A protein surface that mixes oily side chains with charged ones poses a chemical problem: a binder has to cover the nonpolar parts without stripping water from charges it cannot pair. Here a nanobody (VHH) faces that problem on a STAS domain-containing protein from Sphingomonadaceae.

The target: MMRKIVLPARCDRAAAEALLPEFQAALGAGPLSVDASETRQIGQAMLQLLLSARRTGDGATITPSPALLDAARLTGLENALFEGNTV

The starting nanobody: QVQLQESGGGLVQAGGSLRLSCAASGSISSIYMSGWYRQAPGKEREFVAAISRDGRTFYADSVKGRFTISRDNAKNTVYLQMNSLKPEDTAVYYCAVSLDRARGFDYWGQGTQVTVSS

In silico complex, binder last:
């Protein structure tokens, strides 16, 4: 099984800070799966954490919610977050 | 409550095309966003495409340019036209809908198998 991180419904700055150690532990540990399907609110700190996960280590596949899709569109991050979502 | 039924899956050779349909029924008066996800054996569910009520479309980069999502409001049906299919597109494809921008994809279909042979 690949490593999996499940995002909470509210992904504000505090949630991003609480999850940072899990993202750091995933570096170099193989492909990472980030399940954001239940996320209903997402702030800039979490978006930057997701971008970092996509760009570093063995990459990450992100499963979005409507809230994440809207946020990615509004911030221009669609390609960065979802480009190359193949295993 | 909303019920979703996918159809149109099947076996196809690489380079081929399929059109998936997702028919919605039940309390459907205000679908905000409809989407397609897929899951291959041993892998996590992965985003494919979505279409919002105002017509904005979203695609995973791995399918952009090959897949097109569209909607027929009269039939309460969302379509996924899949062209230039590759073996890596093999998965169970799930339709999902959200009724509110502040909610996740709360309603899911049972899935339809797409198998692309080389």
């Amino acid at each position: 099984m690949m490593r999996k991180i499940v995002l909470p419904a509210r992904c504000d700055r505090a949630a991003a800070e609480a999850l940072l150690p899990e993202f750091q532990a995933a570096l170099g540990a193989g492909p990472l799966s980030v399940d954001a399907s239940e996320t209903r609110q997402i702030g800039q700190a979490m978006l930057q954490l997701l971008l970092s996960a996509r760009r570093t280590g063995d990459g990450a596949t992100i499963t979005p919610s409507p809230a994440l899709l809207d946020a990615a569109r509004l911030t221009g991050l669609e390609n960065a977050l979802f480009e190359g979502n193949t295993v | 409550q909303v019920q979703l039924q996918e159809s149109g899956g099947g076996l196809v050779q690489a380079g081929g095309s399929l059109r998936l349909s997702c028919a919605a029924s039940g309390s459907i008066s205000s679908i905000y966003m409809s989407g397609w996800y897929r899951q291959a054996p041993g892998k996590e569910r992965e985003f494919v495409a979505a279409i919002s009520r105002d017509g904005r479309t979203f695609y995973a980069d791995s399918v952009k340019g090959r897949f097109t999502i569209s909607r027929d409001n009269a039939k309460n049906t969302v379509y996924l036209q899949m062209n230039s299919l590759k073996p890596e597109d093999t998965a169970v494809y799930y339709c999902a809908v959200s009724l509110d921008r502040a909610r996740g994809f709360d309603y899911w279909g049972q899935g339809t198998q797409v198998t692309v042979s080389s």

All structures and binding effects here come from computation, and none is an experimental measurement. Residues are numbered sequentially along each chain, without an antibody scheme. Each candidate is made from the running best and compared with it, and substitutions are always in the binder.

## Candidate 1: R103F and F105D

What do R103F and F105D do together in CDR3?

Prediction: This candidate is expected to be a weaker binder. The loop trades a positive charge for a negative one and moves its aromatic ring. Neither it nor the starting design docks convincingly, so contacts cannot explain the loss.

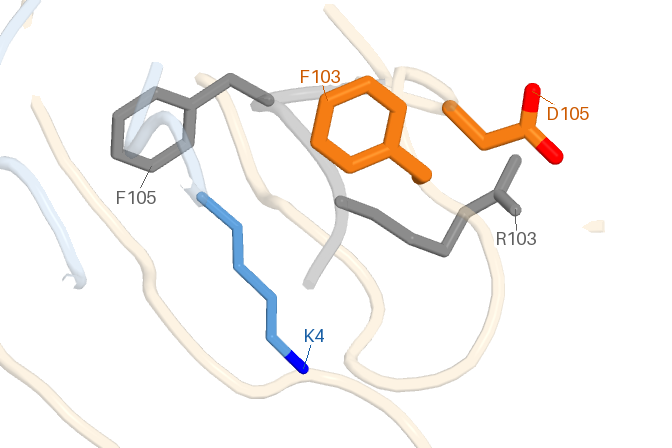
R103F and F105D near target K4, with old side chains in gray, new ones in orange and target residues in blue. These views use one predicted model apiece and draw its polar contacts as dashes; only those that persist from model to model count as bonds in the text.

## Candidate 2: F105L

Can leucine replace the CDR3 ring, as in F105L?

Prediction: A weaker binder is expected. Leucine is still hydrophobic but lacks the flat aromatic face. The binding position remains uncertain.

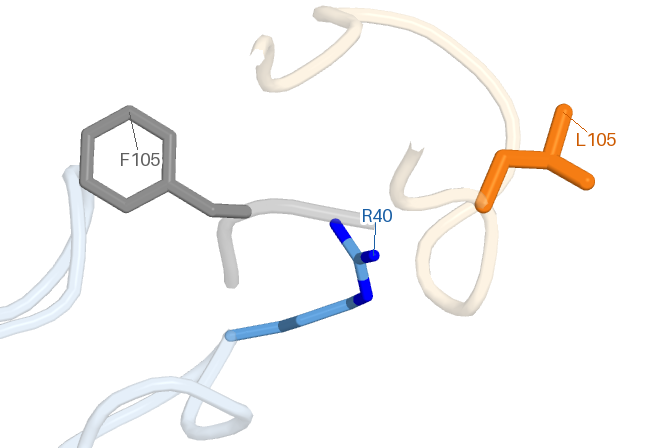
F105L beside target R40.

## Candidate 3: S98H

How does S98H, near the start of CDR3, fare?

Prediction: It is expected to bind more weakly. Histidine is much bulkier than serine, but there is no reliable complex in which to check its fit.

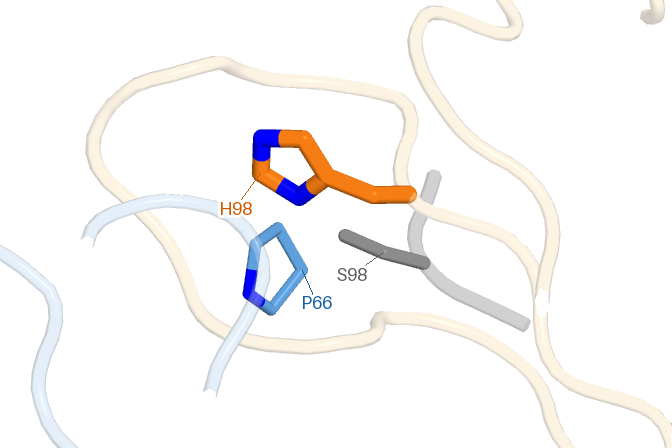
S98H beside target P66.

## Candidate 4: F105R

What about a positive charge in CDR3, with F105R?

Prediction: The expected result is a weaker binder. A flexible, charged chain replaces a rigid, oily ring, and the docking stays unresolved.

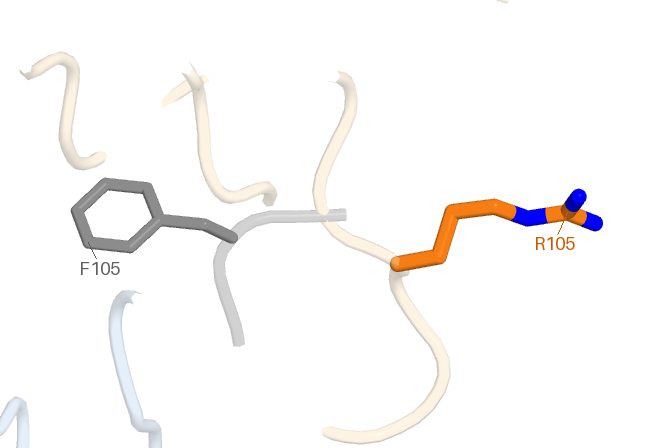
F105R, with no target residue close enough to draw.

## Candidate 5: S98R and D106N

What happens when S98R and D106N make CDR3 more positive?

Prediction: Together they are expected to weaken binding. With no trustworthy placement on the target, the cause is unclear.

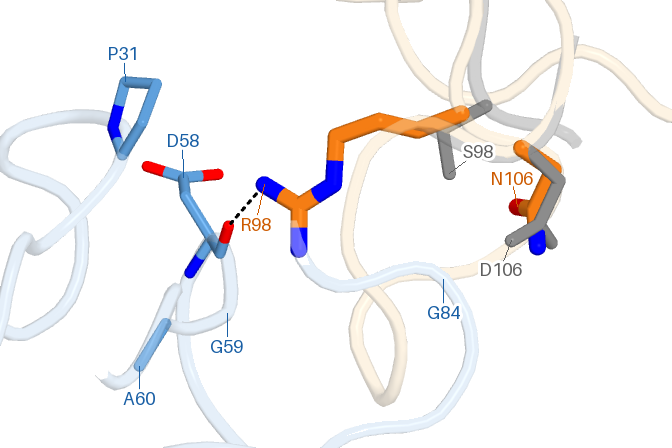
S98R and D106N with target P31, D58, G59, A60 and G84.

## Candidate 6: Y32W

Does a larger ring in CDR1, Y32W, make a difference?

Prediction: Expected binding is about the same. Neither ring yields a well-defined complex, and the starting design remains the running best.

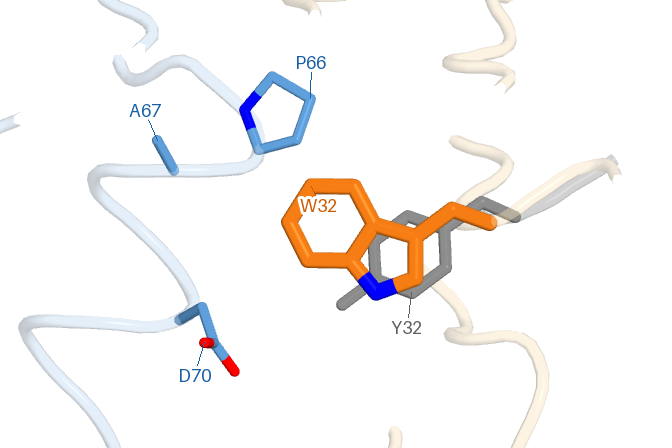
Y32W with target P66, A67 and D70.

## Candidate 7: M33F

What does M33F do at the next position in CDR1?

Prediction: This is expected to be a far stronger binder. A credible complex now appears, with F33 resting against target P66, L69 and D70. Phenylalanine is flatter and more rigid than methionine, and probably anchors the nanobody on the nonpolar proline and leucine. M33F is carried forward.

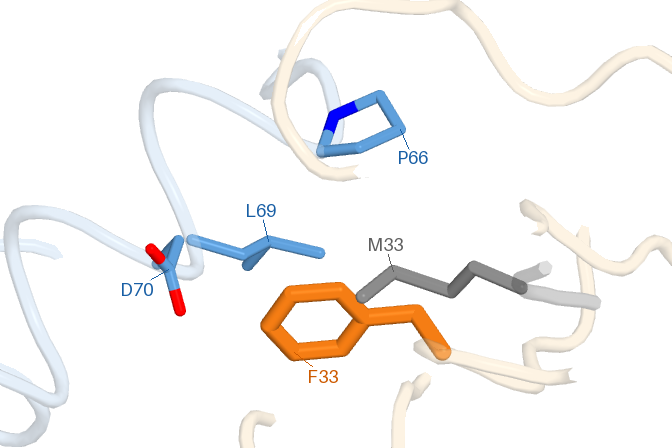
M33F with target P66, L69 and D70.

## Candidate 8: G104W

How does CDR3 respond to G104W?

Prediction: A far weaker binder is expected. G104 only grazes target R40 and P66, yet with tryptophan the docking becomes uncertain. There may be no room for the ring, or the loop may need glycine's backbone freedom.

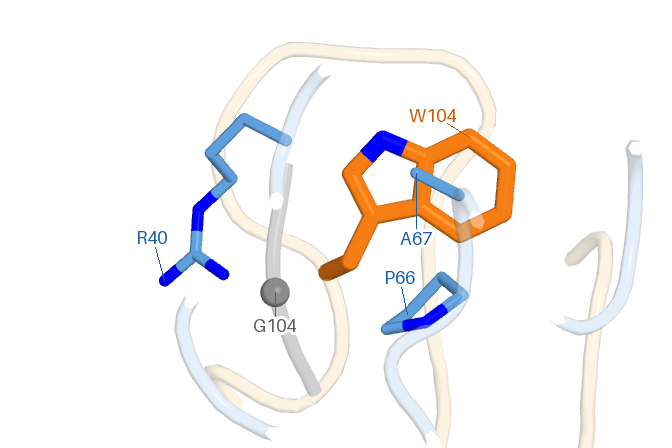
G104W with target R40, P66 and A67.

## Candidate 9: S98I

What does the hydrophobic substitution S98I do in CDR3?

Prediction: It is expected to bind far more weakly. S98 sits against target P66, and isoleucine leaves no dependable complex. An oily group might seem a good match for proline, but histidine also fared worse here, suggesting that space is tight.

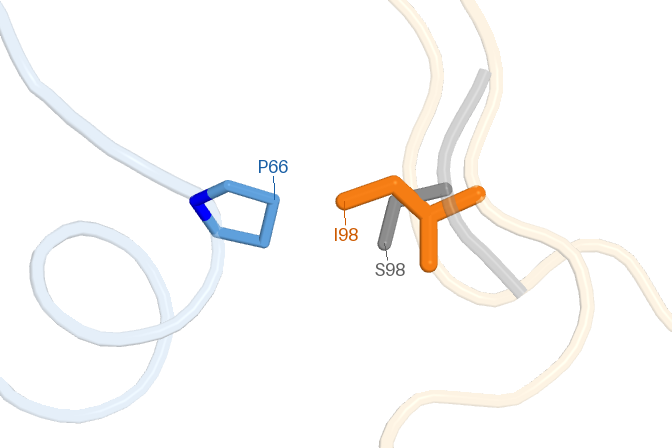
S98I beside target P66.

## Candidate 10: F33T and Y59F

What comes of pairing F33T in CDR1 with Y59F in CDR2?

Prediction: The pair is expected to make a far weaker binder. The defined binding position disappears. Threonine cannot cover target P66, L69 and D70 as the ring does, while Y59 only brushes target F82. Losing F33 is the likelier cause, though this candidate does not separate the two.

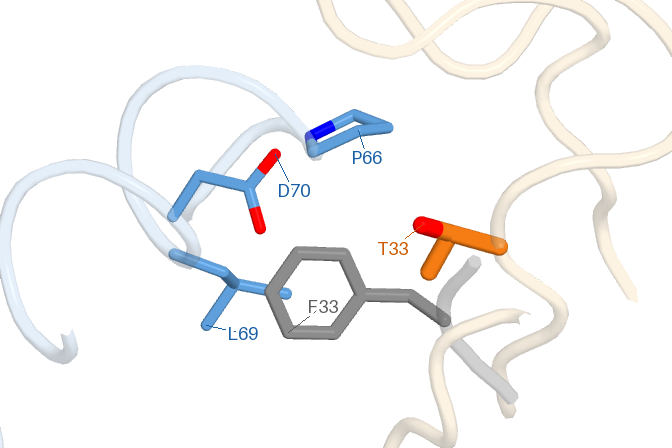
F33T with target P66, L69 and D70.

## Candidate 11: Y59R

How does Y59R fare in CDR2?

Prediction: A stronger binder is expected. Where tyrosine brushes only target F82, arginine also lightly touches E83, G84 and N85. Binder T57 gains hydrogen bonds to the backbone of target N85, although binder D61 comes close to the like-charged target E83. Arginine forms no salt bridge, so the gain may come from the backbone pairing or from offsetting nearby negative charge. Y59R joins the running best.

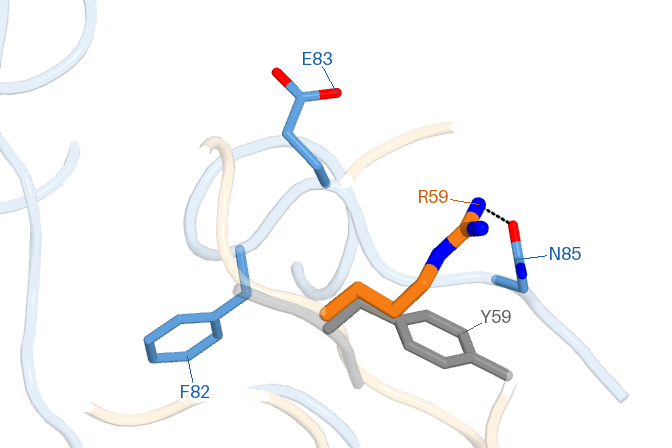
Y59R with target F82, E83 and N85.

## Candidate 12: S52R

What does another CDR2 arginine, S52R, do?

Prediction: This candidate is expected to be a far weaker binder. S52 just reaches target R73. Arginine forms a salt bridge with target D70 but presses its positive charge against R73, which also ends up near binder R56. R73 loses its hydrogen bond with binder Y32 and its salt bridge and packing with binder D54. That disruption appears to outweigh the new bridge and the contacts gained at target K4 and R40.

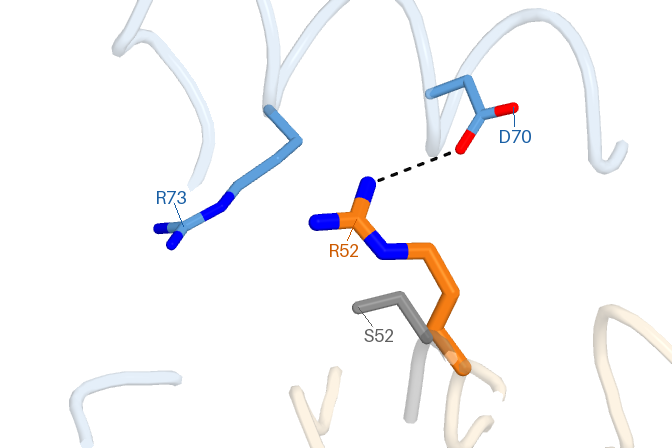
S52R with target D70 and R73.

## Candidate 13: R56T and R101A

What follows from R56T in CDR2 together with R101A in CDR3?

Prediction: The candidate is expected to be a stronger binder. R56 lies against target R73 and V87 and forms a salt bridge with E78, whereas T56 packs against R73 and E78. A101 gives up a salt bridge with target D70 but keeps the packing there and the backbone hydrogen bond to target A67.

Exposed salt bridges often contribute little, because water competes for both partners. Less positive charge beside R73 may also help, but neither substitution can be credited alone. Both are carried forward.

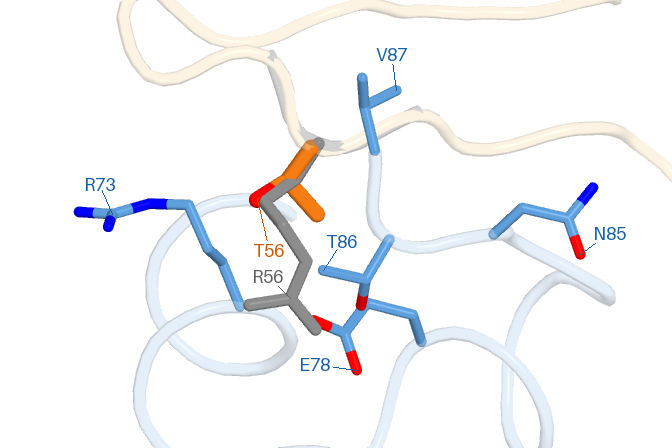
R56T with target R73, E78, N85, T86 and V87.

## Candidate 14: T56A and F58L

How do smaller CDR2 side chains, T56A and F58L, compare?

Prediction: A far weaker binder is expected. A56 keeps target R73 but loses E78, while L58 keeps target L69, E78 and F82 but loses R73. Binder D54 also stops packing against R73, and framework F47 gains target L69. Thinner packing around R73 may explain the drop, with either substitution possibly responsible.

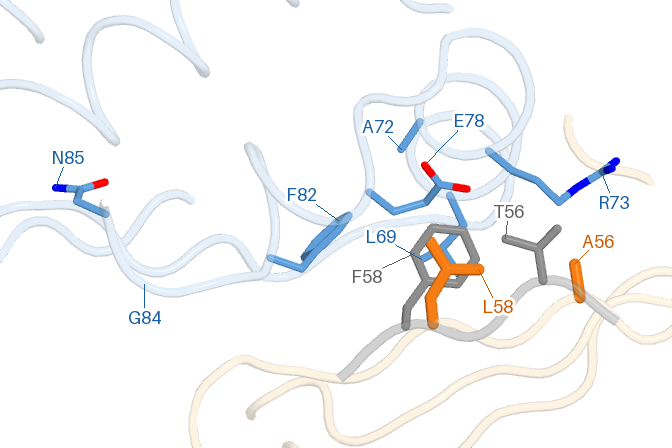
T56A and F58L with target L69, A72, R73, E78, F82, G84 and N85.

## Candidate 15: F105M

What happens with F105M in CDR3?

Prediction: Binding is expected to be far weaker. F105 covers both target P66 and L69, but methionine reaches only P66. Hydrophobicity alone seems insufficient without the ring's shape.

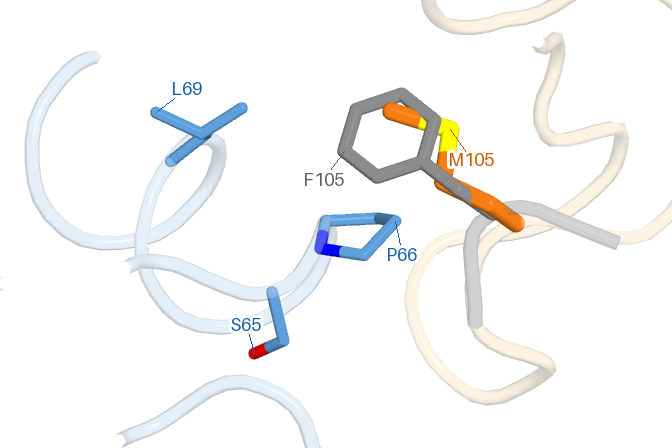
F105M with target S65, P66 and L69.

## Candidate 16: F105T

And with F105T at the same position?

Prediction: This too is expected to be a far weaker binder. Short, polar threonine loses target L69 and hardly meets P66, probably leaving the nonpolar patch poorly covered.

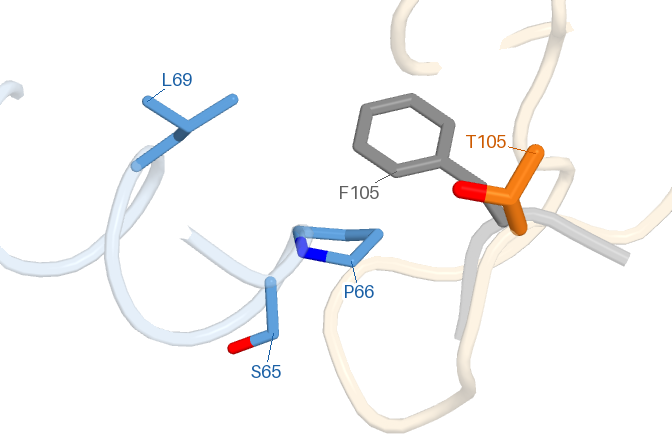
F105T with target S65, P66 and L69.

## Candidate 17: R59Y

Does restoring the original CDR2 tyrosine, R59Y, change anything?

Prediction: The reversal is expected to give a weaker binder. Tyrosine packs against target E83, replacing arginine's light contacts from F82 to N85. This agrees with candidate 11 and suggests that charge matters more than close packing here.

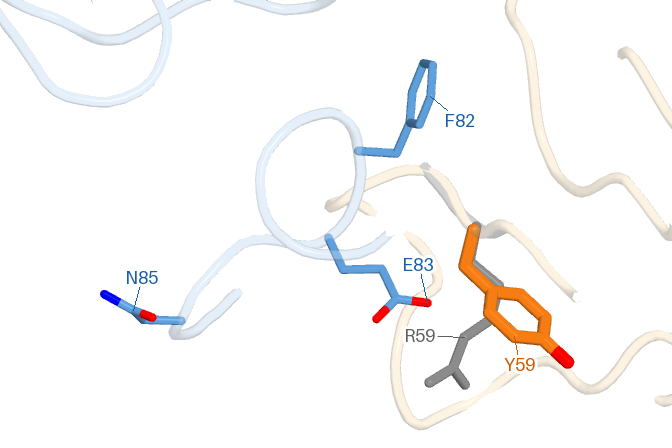
R59Y with target F82, E83 and N85.

## Candidate 18: A102D

What does a negative charge in CDR3, A102D, do?

Prediction: It is expected to bind about as well as the running best. Both side chains only skim target R40, and aspartate forms no salt bridge with it. The substitution is not kept.

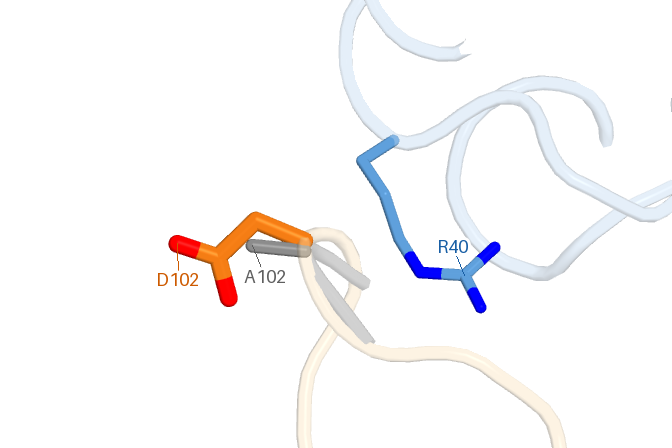
A102D beside target R40.

## Candidate 19: F58G

What happens when F58G removes a CDR2 side chain?

Prediction: The expected outcome is a far weaker binder. F58 spans target L69, R73, E78 and F82, and with glycine the complex is no longer well defined. The ring probably acts as another anchor, though glycine may also loosen the backbone.

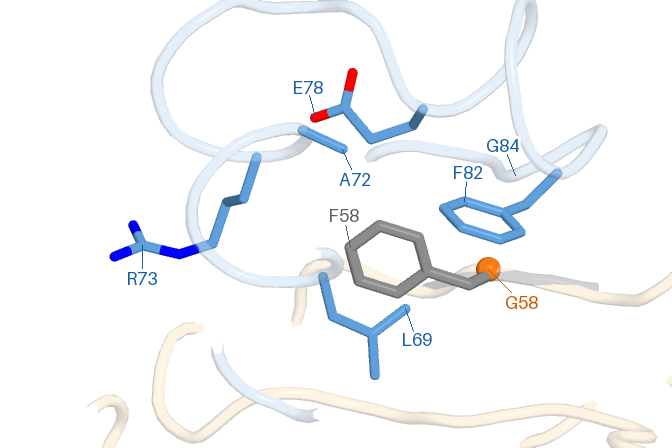
F58G with target L69, A72, R73, E78, F82 and G84.

## The overall best

Candidate 13, carrying M33F, R56T, Y59R and R101A, is the overall best. It is expected to be a far stronger binder than the starting design, with moderate confidence in its modelled interface.

Its sequence: QVQLQESGGGLVQAGGSLRLSCAASGSISSIYFSGWYRQAPGKEREFVAAISRDGTTFRADSVKGRFTISRDNAKNTVYLQMNSLKPEDTAVYYCAVSLDAARGFDYWGQGTQVTVSS

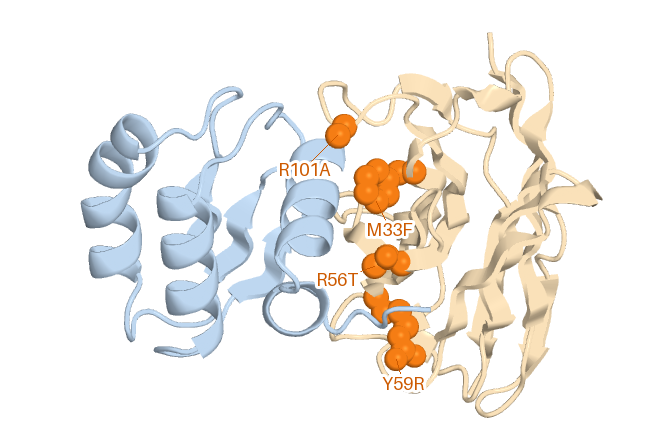
The whole final complex, with the target in pale blue, the binder in pale orange and side chains that differ from the start as orange spheres.

## What this target wants

The predictions favor three binder phenylalanines around target L69. F33 and F105 also cover target P66, while F58 extends to target R73, E78 and F82. Every candidate that replaces one of these rings is expected to bind more weakly.

Around that core, the modelled interface is polar. Binder Y32 hydrogen-bonds to target D70 and R73, and binder D54 pairs with R73. Binder T57 and A101 bond to the target backbone at N85 and A67. The framework contributes too: Y37 and F47 meet target P64, while E44, D61 and K64 form salt bridges with target K4, R54 and E83, respectively.

At the other binder positions, the predictions favor arginine over tyrosine at 59, threonine at 56 together with alanine at 101, and small residues at 52, 98 and 104. They argue against bulk at those small positions and against positive charge crowding target R73, even when it brings a new salt bridge.